# Shaping a minibinder for an invasion associated locus B family protein

The target is an invasion associated locus B family protein.

Target sequence: MFKGALSRTAVFMACLLLSGPHAAGQEVASSNYRIKPSEVIVPSELKLGDYQRIIRPFENWTLICDENLKVRQRVCNATQIIENGAGQVAFSWSLAATKGGDPYMILRTAPVAKSDGRISLRFEGRKEPIQVRLDGCSKTVCVGMLPVGPILREQISKSSAPTISYPTMDGQTISVTAPLKGLSTAVKAIK

Starting minibinder sequence: MRRRRSIEEALLILFSAFNQNNQFFFILFDFLEKDDPSNEEQLKKFVKEIPSSDAELFLKMFRRLFKRFGIDSSEYEEKLKELFRKYAR

All structures and binding effects described here come from computational prediction rather than measurement.

## Step 1

Q: How does the starting binder fare with I13->A + Q20->N + L57->V?

A: It ranks worse, so the start remains the running best. Binder I13 touches target Y104, I106 and M145, whereas alanine reaches only I106. V57 keeps leucine's contacts with target G136, C137 and S138, and N20 adds hydrogen bonds to target N77 and T79. Lost hydrophobic coverage at position 13 is a plausible cause, though no replacement is tested alone.

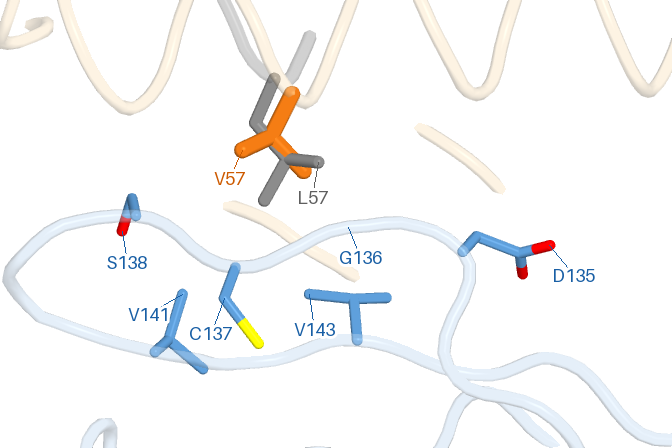
Binder L57->V, with the old side chain gray, the new one orange, and target D135, G136, C137, S138, V141 and V143 blue. These views use one predicted model apiece and draw its polar contacts as dashes; some don't hold up in repeat predictions, and the text doesn't count them.

## Step 2

Q: What does S6->K + A17->I + I50->M do?

A: Predicted affinity is higher, and all three carry forward. Binder I17 meets target V143, as alanine does, and adds a backbone hydrogen bond to target R108. Its larger hydrophobic side chain may cover this strand surface better. Positions 6 and 50 make no lasting target contact before or after, while binder K34 gains a salt bridge to target E45.

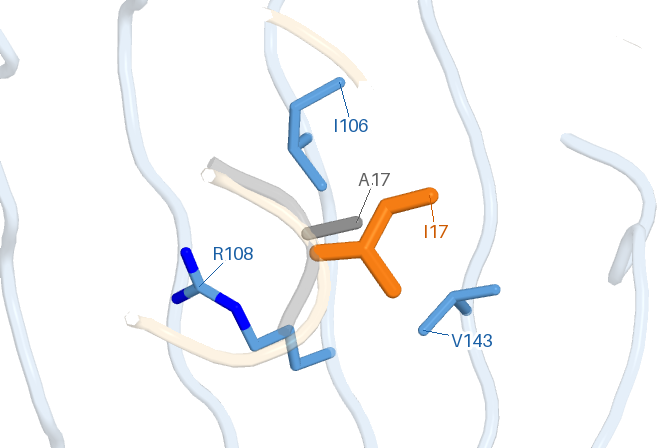
Binder A17->I beside target I106, R108 and V143.

## Step 3

Q: How does R5->E + I17->Q + Q23->F compare with the running best?

A: It comes out behind in the prediction and is dropped. Binder Q17 hydrogen-bonds to target R108 but puts a polar group near V143, and E5 has no stable contact. F23 trades target I41 for a broad patch including P43, Y51 and D66. The pose shifts, and binder L12 loses target A97 and T98, suggesting that the new contacts cost fit elsewhere.

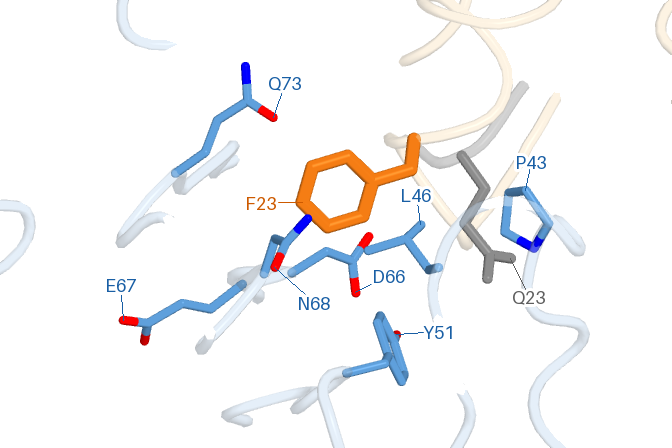
Binder Q23->F near target P43, Y51, D66 and Q73, with the old binder laid onto the new pose.

## Step 4

Q: What follows from N22->P + F46->Y + R64->K?

A: The design ranks better and becomes the running best. Binder P22 gives up asparagine's hydrogen bonds and rests against target I64, D66, V75 and C76. Its rigid ring may suit both this partly hydrophobic patch and the start of the binder's second helix. Y46 loses contact with target I41, while K64 preserves the salt bridge to target D135. Binder F15 also gains target V75.

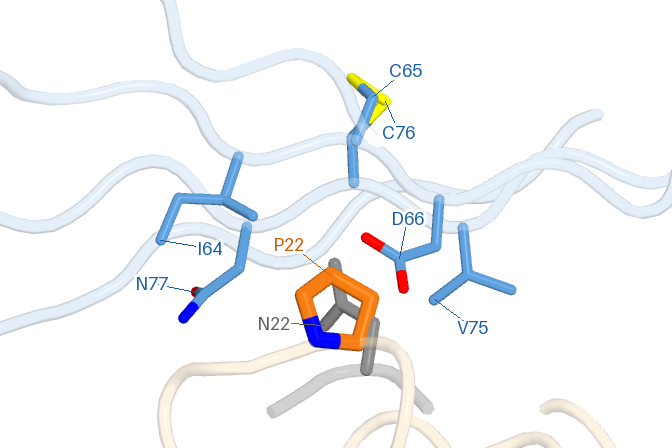
Binder N22->P with target I64, D66, V75, C76 and N77.

## Step 5

Q: Where does K34->N + S38->E + Q42->E land?

A: It is about level in the prediction, and the running best stands. Binder N34 loses the salt bridge to target E45. E38 and E42 still touch target S44, but the hydrogen bonds to target V42 and S44 disappear. These bonds to the target loop therefore seem to contribute little, unless the replacements offset one another.

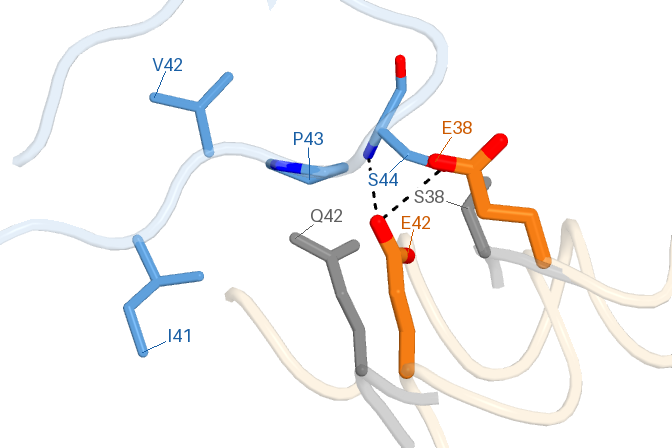
Binder Q42->E + S38->E along target I41, V42, P43 and S44.

## Step 6

Q: What is the effect of F26->S + N39->K?

A: Predicted affinity is lower, so neither is kept. The ring of binder F26 spans target Y51, D66, Q73 and V75, whereas serine only grazes E45. Neighboring F25 also loses target V75, and K39 lacks asparagine's hydrogen bond to target S44. Since step 5 tolerates losing other bonds to S44, the missing ring is the likelier cause.

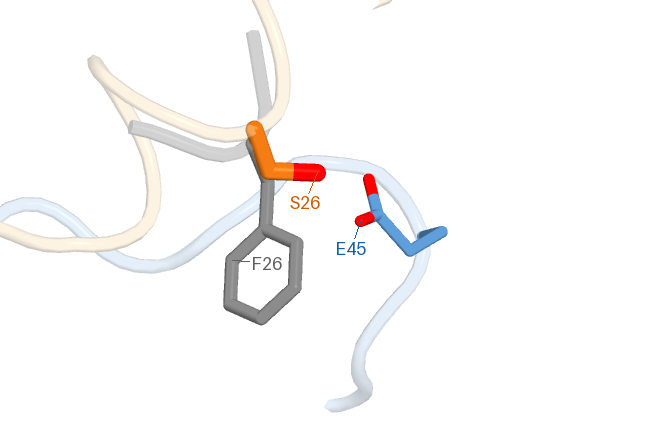
Binder F26->S and target E45, with the old binder laid onto the new pose.

## Step 7

Q: How does F26->M + N39->E fare?

A: This pair ranks worse and is set aside. Binder M26 keeps target Y51, D66 and V75 but loses Q73, so a flexible chain may be an incomplete substitute for the flat ring. E39 loses the hydrogen bond to target S44 and brings negative charge near target E45. Either replacement could be responsible.

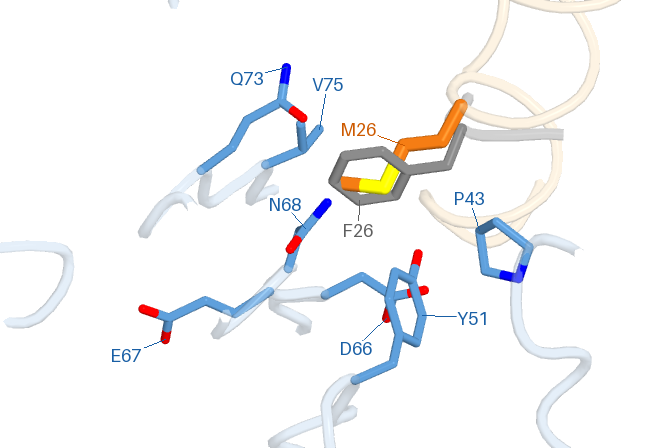
Binder F26->M among target Y51, D66, Q73 and V75.

## Step 8

Q: What happens with E9->D + S16->E + R68->H?

A: Predicted affinity is far lower, and the running best is unchanged. Binder E16 retains the backbone hydrogen bond to target R108, adds one to S94, and touches N77, A96 and I106 as the pose shifts. Burying a carboxylate near hydrophobic residues may cost more than these contacts repay. D9 stays by target G101, and H68 keeps arginine's contacts with target Y104.

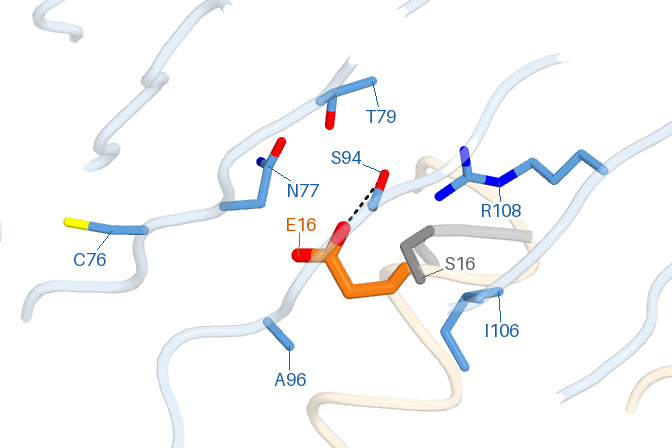
Binder S16->E facing target N77, S94, A96, I106 and R108.

## Step 9

Q: How does I27->A + S38->K + M61->L rank?

A: It ranks worse and is not carried forward. Binder A27 no longer reaches target P43, and K38 loses the hydrogen bond to target S44. L61 stays against target D135 but exchanges M145 for V143. Poorer hydrophobic fit at position 27, 61 or both could explain the result.

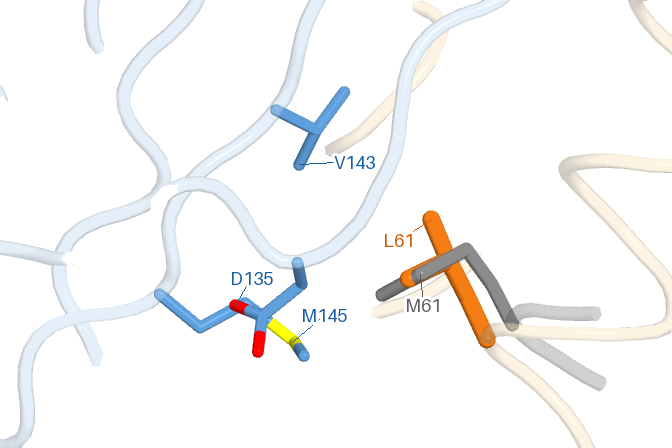
Binder M61->L next to target D135, V143 and M145.

## Step 10

Q: What comes of K34->E + P51->N + R68->Q?

A: The variant falls behind in the prediction and is discarded. Reversing the charge at binder position 34 removes its salt bridge to target E45. Q68 still hydrogen-bonds to target Y104 but no longer lies against it, and N51, like proline, only brushes target T140. Step 5 loses the same salt bridge without a clear penalty, so that loss alone is an unconvincing explanation.

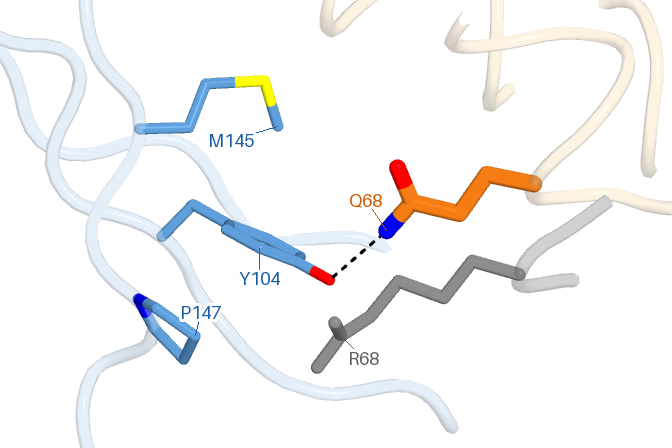
Binder R68->Q with target Y104, M145 and P147.

## Step 11

Q: How does the design respond to P22->I + Q23->M + S53->L?

A: It ranks far worse, leaving the running best in place. Binder I22 keeps target D66 and V75 but loses I64 and C76. M23 touches target I41 and Y51 without glutamine's hydrogen bonds to I41 and D66. L53 loses serine's hold on target S138 and the K139 backbone. Disturbing two separate patches at once may account for the size of the drop.

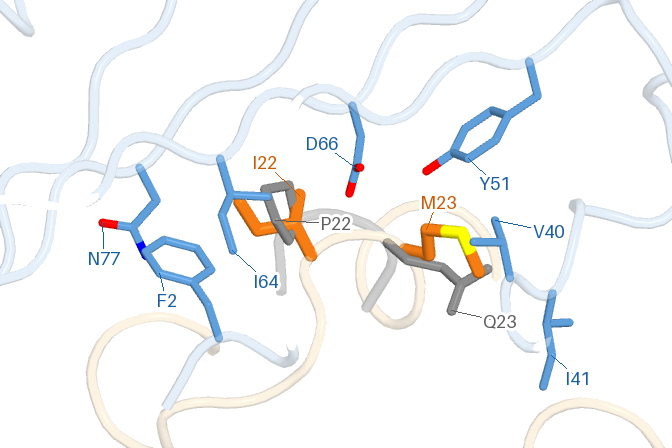
Binder P22->I + Q23->M near target I41, Y51, I64, D66 and N77.

## Step 12

Q: What does P22->A + F26->L + Q42->Y bring?

A: Lower predicted affinity, so none is retained. Binder A22 contacts target D66 and V75 but misses I64 and C76. Of phenylalanine's target partners, L26 keeps only Q73. Y42 leans on target V42 and P43 without glutamine's hydrogen bonds. The smaller side chains at 22 and 26 probably cover the target's strands less well.

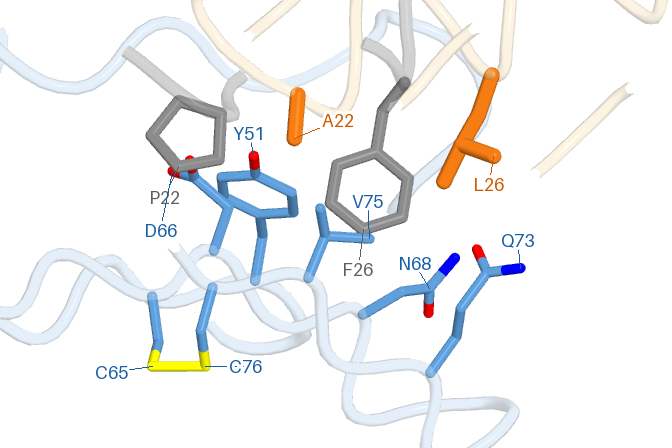
Binder P22->A + F26->L with target Y51, D66, Q73, V75 and C76.

## Step 13

Q: Where does I17->Q + Q20->E stand against the running best?

A: It comes out behind in the prediction and is dropped. Binder Q17 touches target I106 and V143 but lacks the backbone hydrogen bond to R108. Binder Q20 bonds through its backbone to target N77 and rests on T79 and R108, whereas E20 makes only glancing contacts. Both designs containing Q17 rank worse, which suggests a hydrophobic preference there without isolating it.

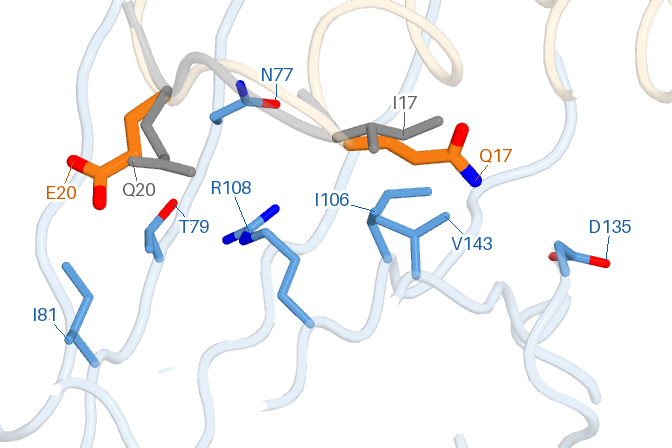
Binder I17->Q + Q20->E beside target N77, T79, I106, R108 and V143.

## Step 14

Q: What is the outcome of F25->W + D54->E?

A: Predicted affinity is much lower, and both are rejected. Binder W25 keeps target V75 and adds Q73, while E54 preserves the hydrogen bonds to target S138 and T140. However, binder F15 loses target V75 and binder F26 loses target Y51. The larger side chains may disturb the fit, but the contacts do not fully explain so large a fall.

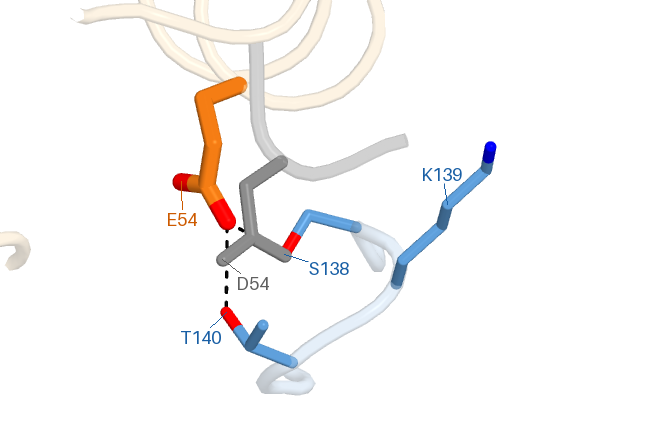
Binder D54->E at target S138, K139 and T140.

## Step 15

Q: How does F26->Y + L57->Y + R68->Q fare?

A: It finishes far behind in the prediction, so the running best stays. Binder Y26 leaves target Y51, D66, Q73 and V75 for P43, perhaps because its hydroxyl fits poorly. Y57 gains hydrogen bonds to the backbone of target G136 and V143, but nearby binder S53 loses target S138 and K139, possibly through crowding. Q68 again keeps only the hydrogen bond to target Y104.

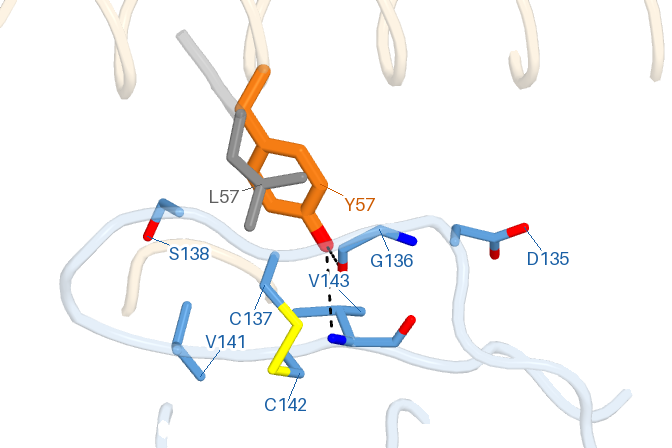
Binder L57->Y against target D135, G136, C137, S138 and V143.

## Step 16

Q: What results from Q23->E + P51->S?

A: The design comes out ahead in the prediction, and both are kept. Binder E23 still touches target I41, but trades a hydrogen bond to its backbone for a salt bridge with target R53. That attraction may outweigh the like charge of nearby target D66. S51 makes no lasting target contact, and binder F26 additionally reaches target P43. Neither replacement is tested separately.

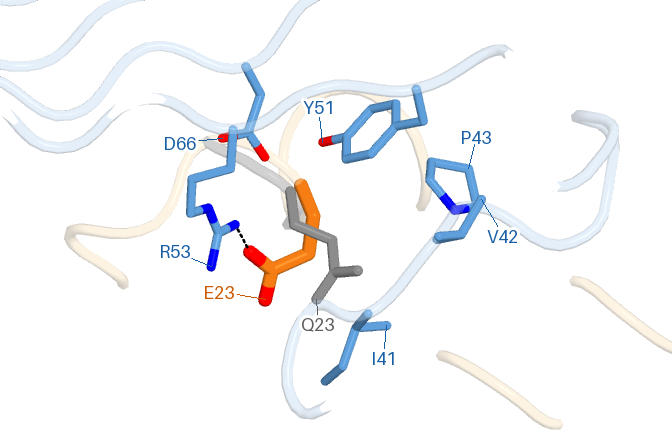
Binder Q23->E among target I41, P43, Y51, R53 and D66.

## The overall best design

The design from step 16 ranks far better than the start. It carries S6->K + A17->I + I50->M from step 2, N22->P + F46->Y + R64->K from step 4, and Q23->E + P51->S from step 16.

Final sequence: MRRRRKIEEALLILFSIFNQNPEFFFILFDFLEKDDPSNEEQLKKYVKEMSSSDAELFLKMFRKLFKRFGIDSSEYEEKLKELFRKYAR

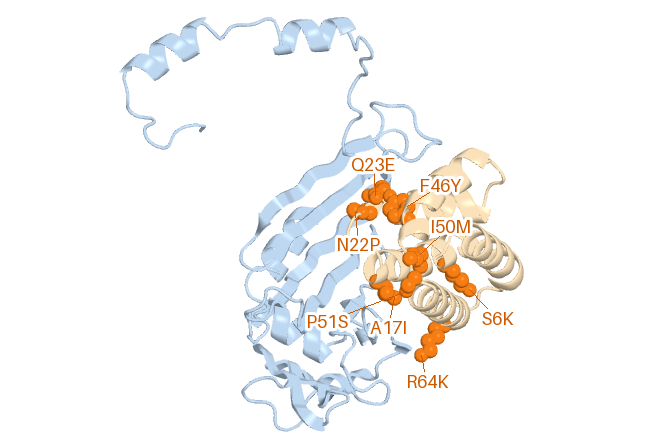
The whole final complex, with the target pale blue, the binder pale orange, and side chains that differ from the start as orange spheres.

## What this target wants from a binder

The predictions favor closely fitted hydrophobic side chains on two strand patches, though each positional preference is inferred from grouped replacements. On one, binder P22 and F26, supported by F15 and F25, cover the region around target Y51, I64, D66 and V75. Every design that replaces this proline or F26 ranks worse. On the other, binder I13, I17 and M61 cover target Y104, I106, V143 and M145.

Around these patches, the predictions favor complementary charges, with binder E23 facing target R53 and binder K64 facing target D135. Short polar side chains, binder S53 and D54, appear to suit the target loop from S138 to T140. The hydrogen bonds from binder positions 38 and 42 seem more dispensable.

The predictions argue against trimming the hydrophobic anchors, putting glutamate in place of the binder's small S16, or adding bulk at binder positions 25, 53, 54 and 57. Extra contacts at one residue are a poor guide when other residues lose theirs.